# A minibinder for a pyridoxamine 5'-phosphate oxidase family protein

A phenylalanine sits on a loop of the target, a pyridoxamine 5'-phosphate oxidase family protein from Actinomycetota, beside strands bearing hydrophobic side chains and arginines. A 65-residue helical minibinder is modelled against this surface. All structures and binding effects here come from computation, not from laboratory measurement.

Target sequence: MRNGHGRRNATPSRIVDRPEAQEPGAPMSIDLTGPIQNVIDGSLERAGRACAVGYIDQDGYPAVSHRGSTHVISPNQLALWTRQPNDGLAKGIAANPRVTVAFFDPAGDPLMLSMRGTARVDASRNAEVYAGIGAMEQGYDPEQGGVAVIIDVESVRGFGHEGPVVQG

Starting binder: SKMEFVRQFLEFAREVLENEPGDPVLIAIVEIQIEEVLEPPDFSGNPELLRRAEELLEEARRARQ

Folding the sequences together gives this model.
Amino acid sequence: MRNGHGRRNATPSRIVDRPEAQEPGAPMSIDLTGPIQNVIDGSLERAGRACAVGYIDQDGYPAVSHRGSTHVISPNQLALWTRQPNDGLAKGIAANPRVTVAFFDPAGDPLMLSMRGTARVDASRNAEVYAGIGAMEQGYDPEQGGVAVIIDVESVRGFGHEGPVVQG
Amino acid sequence: SKMEFVRQFLEFAREVLENEPGDPVLIAIVEIQIEEVLEPPDFSGNPELLRRAEELLEEARRARQ
């Protein structure tokens, strides 16, 4: 499947092409579709792996929580559903929106991703985000009492079977 | 192989600890990931890699304090 990435005909990842195609200062567009999305979406059900979301909590401490509902919702955005709209992650990102999202699977087709971005609660995206989470995650909140969290991804780094992953 | 992945990951972890000591969120994530690769360890034939993982875990814990 050909990636529709711009005029360079490059994949969203630079794994198959030589890295010099993107010069310093040129747009290193974030494109989470394709290989990254194939790994992240549904990863809890498929591989038993949930993305880790790291943030600064409301008390100023680094916190890490595993979020099985994390999925790609646009070329530069991740989304997740939180059942605690007024606590935990939701409260931390209101004070400090910077997050790191990590995918780590040493067992299957080995992959490590570290993605930086900014996160926000966005209730206007609730229906779309809830529809994109897995049945098990929906089962924990059948009345949709939670809220969507949107993460605008600003950089990606990591590595896997196909070599290094670098965007942004 | 799994051990090649662990080696690449530990090099990433080393680079984080050496070059990004001011990012406590990333350090916390890396600490959790090192703990995951150590349990249950199968470092047969790779005792240097086990030692390196344990050293990096100690360094990550110090860096969070």

Each mutant is built on the working design, the best so far, and replaces it only if predicted to be better.

## The helices and their opposing surface

What does F5I/E36D do to the starting binder? It is predicted to be strongly deleterious. Binder Phe5 normally lies against target Phe104, Pro110, Met112 and Phe159, while binder Glu36 pairs with target Arg49. Both replacements may lack the reach, but no reliable pose emerges to show this.

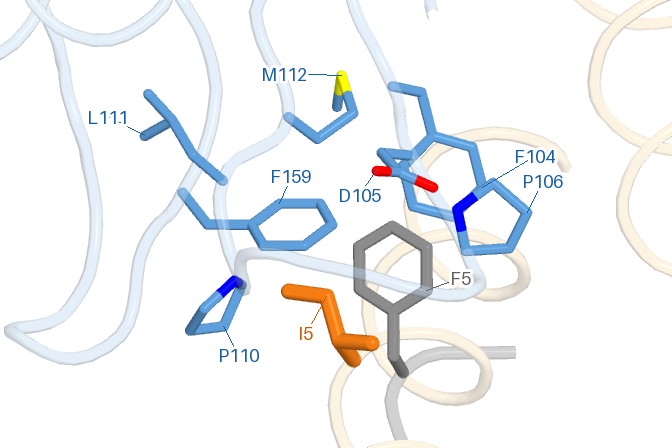
F5I near target Phe104, Pro110 and Phe159, with the old side chain gray, the new one orange and the target's residues blue. These views use one predicted model apiece and draw its polar contacts as dashes; the text counts only contacts that most of the models share.

How does Q8G/P24R fare? It is expected to be a stronger binder and becomes the working design. In helix 2, Arg24 keeps proline's contact with target Pro62 and adds a hydrogen bond to the backbone of target Gly60. In helix 1, Gly8 gives up most of glutamine's contact with target Phe159. The new bond is a plausible cause, though neither mutation is tested alone.

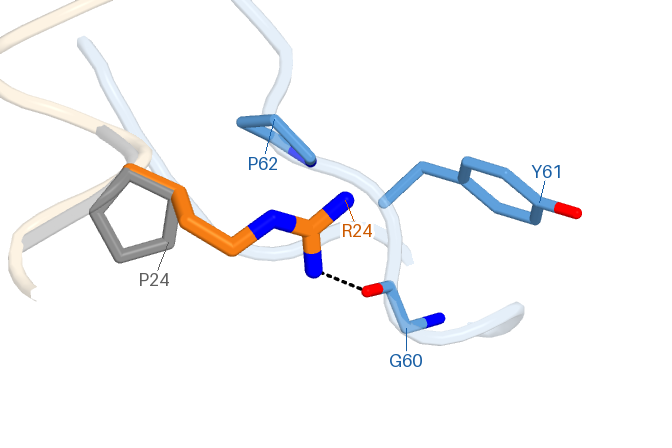
P24R beside target Gly60, Tyr61 and Pro62.

What follows from F5H/E36R? The pair is predicted to destabilize the complex greatly, and no dependable pose is found. Histidine brings polarity to Phe5's hydrophobic patch, and arginine puts a positive charge where Glu36 met target Arg49. Either could be costly.

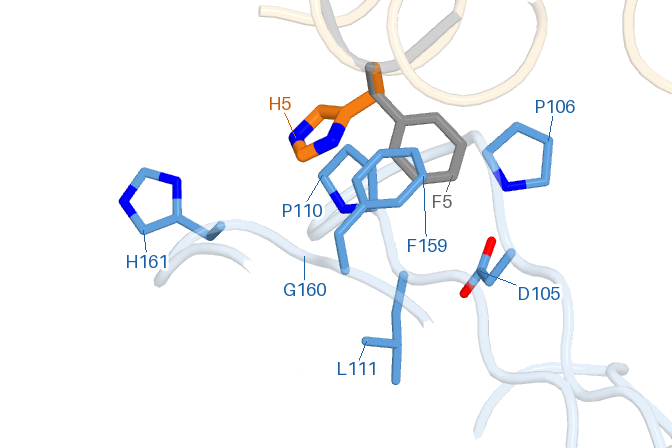
F5H, laid onto the earlier design's pose, near target Pro106, Pro110 and Phe159.

## The strand face and its margins

How does D23E/I29V compare with the working design? A weaker binder is expected. Glu23 fails to keep the salt bridge from binder Asp23 to target Arg116, while Val29 still meets target Val64 and Thr100. Binder Phe5 shifts its contacts, and binder Val25 and Gln33 lose some packing, so the cost may extend beyond the bridge.

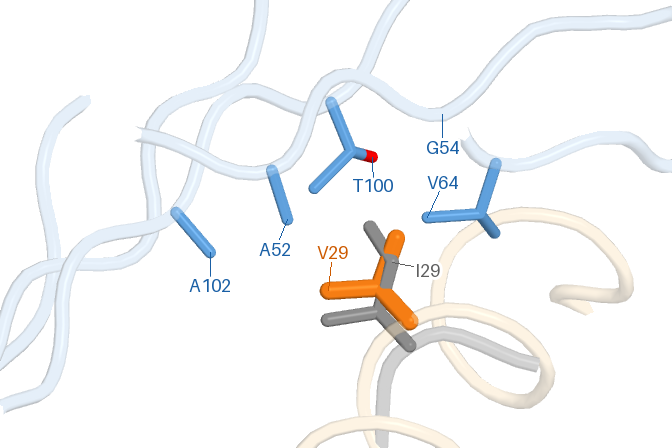
I29V facing target Val64, Thr100 and Ala102.

What is the effect of K2R/E39S? It is predicted to be beneficial, and both mutations are carried forward. Binder Arg2 only grazes target Pro106, as lysine did, and neither residue at position 39 holds a steady contact. The contacts do not explain the gain.

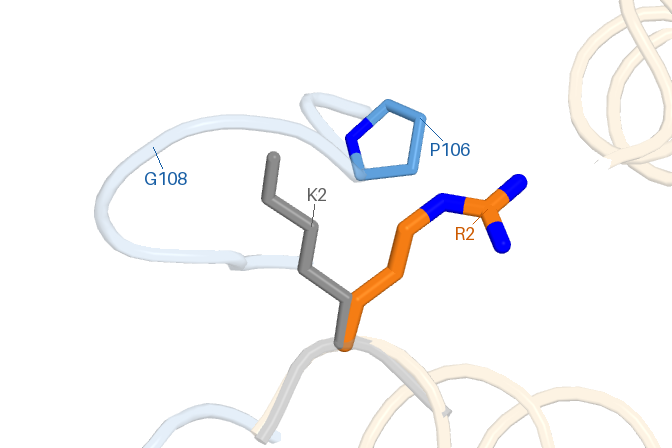
K2R near target Pro106 and Gly108.

What happens with E20N/V25P? A much weaker binder is expected, with no trustworthy pose. Neutral asparagine cannot reproduce binder Glu20's salt bridges to target Arg116 and Arg157. Proline may also distort helix 2 where Val25 rested on target Gly54, Tyr55, Ile56 and Pro62.

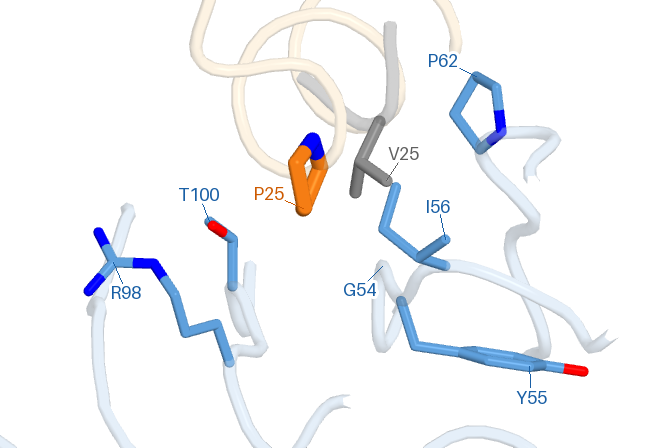
V25P beside target Gly54, Tyr55, Ile56 and Pro62.

Where does F12Q/R24L leave the complex? It is predicted to be greatly destabilized. Binder Phe12 lay against target Met112 and Arg157, whereas polar Gln12 merely brushes Met112 and Phe159. Leu24 still meets target Pro62, but its side chain cannot hydrogen-bond to Gly60. Binder Glu20 also loses its bridge to Arg157.

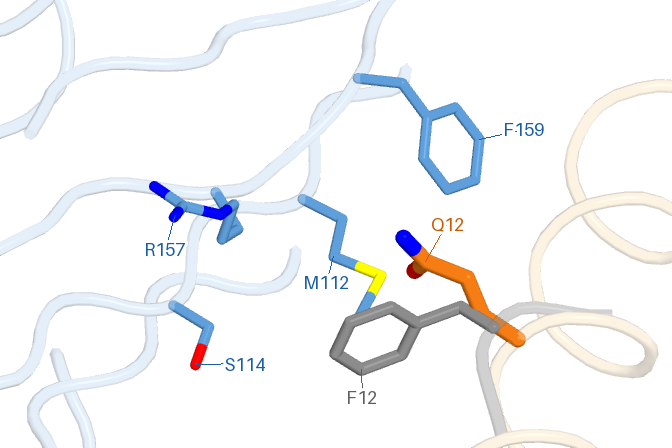
F12Q near target Met112, Arg157 and Phe159.

## Helix side chains across the site

What does F5M/E36K bring? The combination is predicted to be highly deleterious. Met5 touches target Pro106 and Pro110 but loses Phe104, Leu111, Met112 and Phe159, suggesting that a flexible chain covers this patch less well than a ring. Lys36, now carrying the same charge as target Arg49, finds no lasting partner.

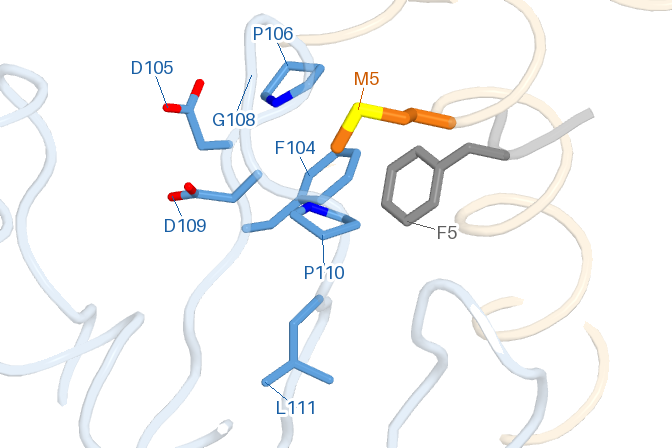
F5M near target Phe104, Pro106 and Pro110.

How does F12S/R24L turn out? It is expected to bind far more weakly. Little Ser12 scarcely reaches target Met112, and the Gly60 hydrogen bond and the bridge from binder Glu20 to target Arg157 again disappear. Phe12 may help hold that arginine in place, but both Phe12 mutants include R24L, so the effects cannot be separated.

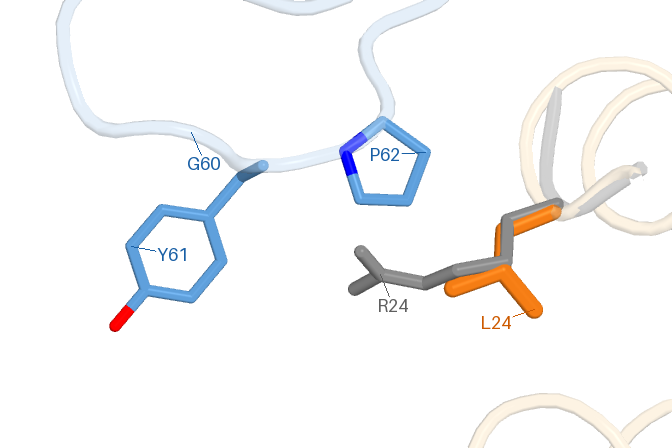
R24L beside target Gly60, Tyr61 and Pro62.

What about G8N/I29S? A large destabilization is predicted, and the binder has no convincing placement. Serine would remove most of the hydrocarbon that Ile29 presses against target Val64 and Thr100. Asparagine's contribution, where Gly8 skimmed target Phe159, is unknown.

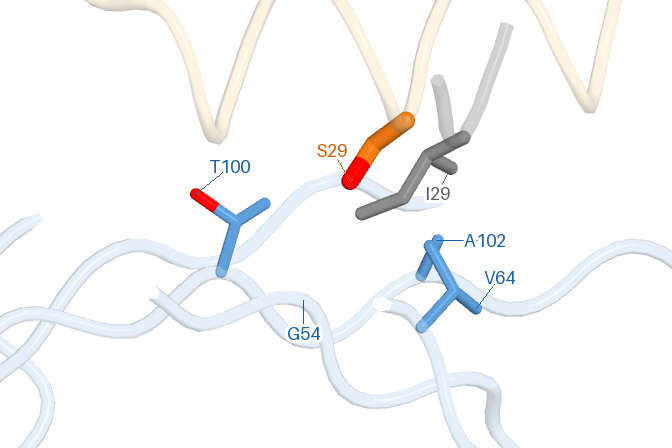
I29S facing target Val64, Thr100 and Ala102.

## Helix 2 and the loop after it

What does P40V/F43P do? It is predicted to stabilize the complex, and this mutant becomes the working design. Neither original loop residue touched the target consistently. Val40 now rests on target Pro106 and Ala107, a suitable nonpolar surface, while Pro43 stays clear. Binder Arg2 gains a hydrogen bond to the Pro106 backbone, although binder Phe5 loses Pro106 and binder Glu36 loses Phe104. The new contacts may outweigh those losses.

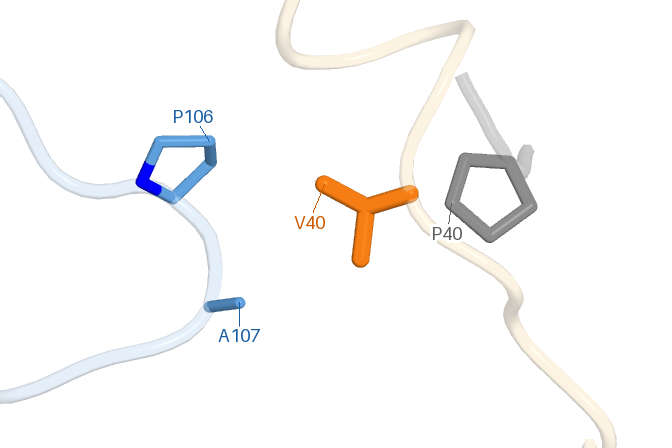
P40V beside target Pro106 and Ala107.

How does L26E/P41V compare? It is predicted to be neutral and is not kept. Binder Leu26 hardly met the target, whereas Glu26 hydrogen-bonds to target Thr100 and forms salt bridges with Arg116 and Arg157. Position 41 stays out of contact. The cost of removing water from a charged group may offset the new bonds.

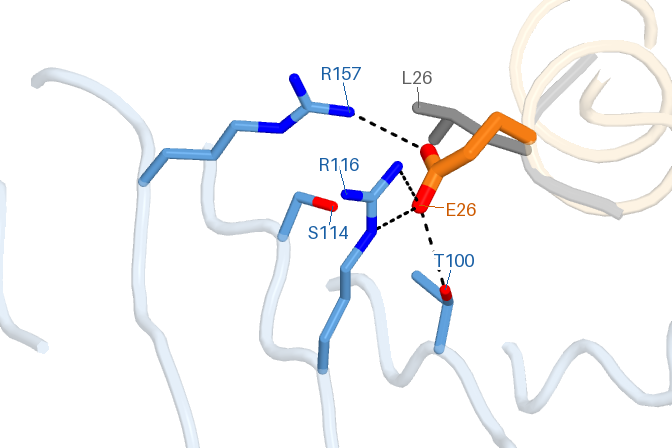
L26E near target Thr100, Arg116 and Arg157.

What comes of F9L/E36D? A far weaker binder is expected. Yet Leu9 still touches target Phe104, and Asp36 keeps the Arg49 bridge while adding contacts with Phe104 and Pro106. The contacts offer no clear explanation, though leucine may fit against Phe104 less well than an aromatic ring.

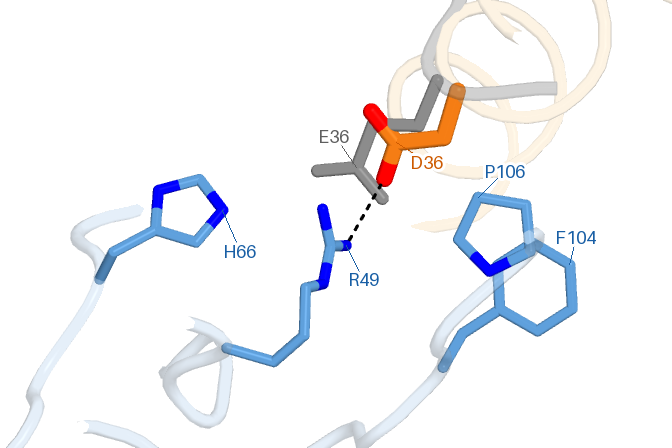
E36D near target Arg49, Phe104 and Pro106.

## Helix 1 and the target's phenylalanines

What is the result of F5W/A28Y? It is predicted to be severely deleterious. Trp5 keeps phenylalanine's partners, adds target Pro106 and hydrogen-bonds to the Phe159 backbone. Tyr28 lies on target Pro62, Ala63 and Val64, where alanine made little contact. However, binder Ile29 loses Val64 and binder Glu20 loses Arg157, so the added bulk may push the binder out of its seat.

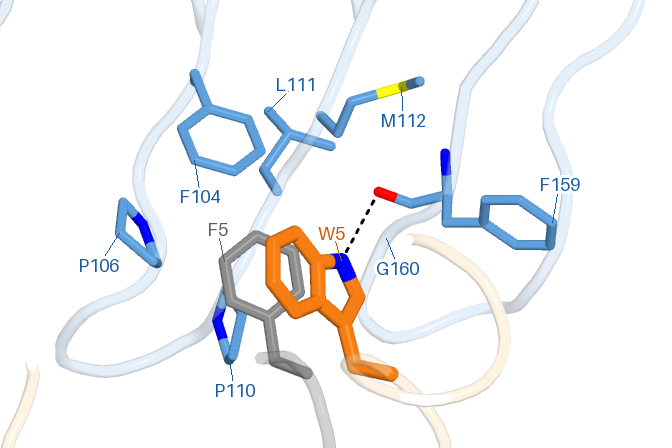
F5W among target Phe104, Pro110, Met112 and Phe159.

Where does G8M/E15D stand? It is predicted to be neutral, leaving the working design unchanged. Met8 settles against target Phe159, which glycine only skimmed, and position 15 has no steady contact with either acid. More packing here brings no evident benefit.

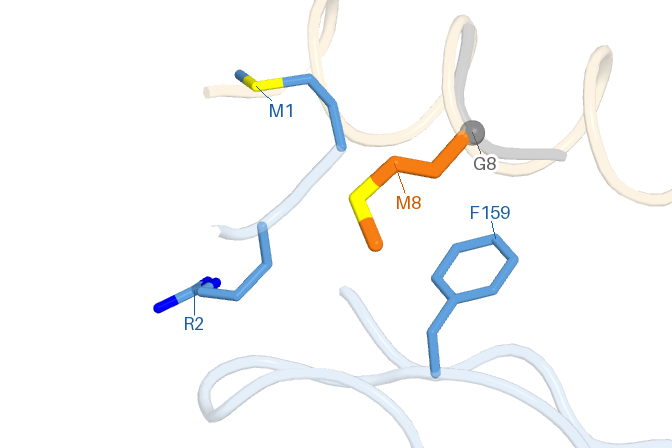
G8M near the target's Met1, Arg2 and Phe159.

How does G8W/Q33V fare? It is expected to be a much weaker binder, and its pose is uncertain. Rigid tryptophan may crowd target Phe159 where flexible methionine fits. Alternatively, valine, which suits helices poorly, may fail to replace binder Gln33 against target Phe104.

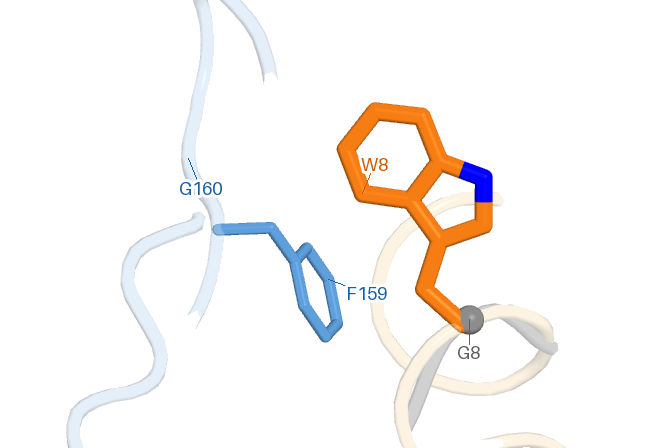
G8W, laid onto the earlier design's pose, near target Phe159 and Gly160.

What does F9Y/L50Y change? Its predicted effect is neutral, so it is not adopted. Tyr9 retains a ring against target Phe104 and also reaches Met112, consistent with this position accepting either aromatic residue. Position 50, in helix 3, makes no steady target contact before or after.

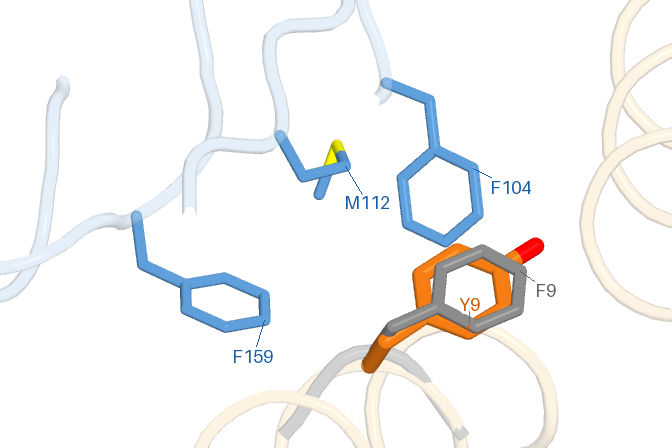
F9Y near target Phe104, Met112 and Phe159.

## What the target wants

The best design carries K2R/Q8G/P24R/E39S/P40V/F43P. It is predicted to be a much stronger binder than the start, with a confidently modelled interface.

Final binder: SRMEFVRGFLEFAREVLENEPGDRVLIAIVEIQIEEVLSVPDPSGNPELLRRAEELLEEARRARQ

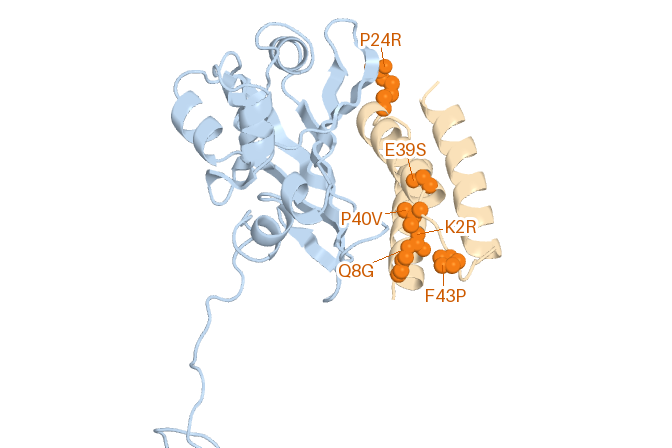
The final complex, with the target pale blue, the binder pale orange and side chains that differ from the start as orange spheres.

The predictions favor an aromatic face on helix 1: Phe5 on the target patch spanning Phe104 to Phe159, phenylalanine or tyrosine at position 9 against Phe104, and Phe12 against Met112 and Arg157. On helix 2, they favor hydrophobic Val25, Ile29 and Ile32 over the target's strands, with Gln33 and Val37 against Phe104. Binder Val40 extends this packing to target Pro106 and Ala107.

Around that core, the favored design places acids opposite target arginines: Glu20 with Arg157, Asp23 with Arg116 and Glu36 with Arg49. Binder Arg2 and Arg24 hydrogen-bond to the target's backbone at Pro106 and Gly60.

Because the mutations come in pairs, the cautions apply to combinations. The predictions disfavor those that replace Phe5 or Phe12, shrink Ile29, put proline at position 25, alter the bridging acids, or add large rings at positions 8 or 28. Extra contacts alone do not ensure stronger predicted binding.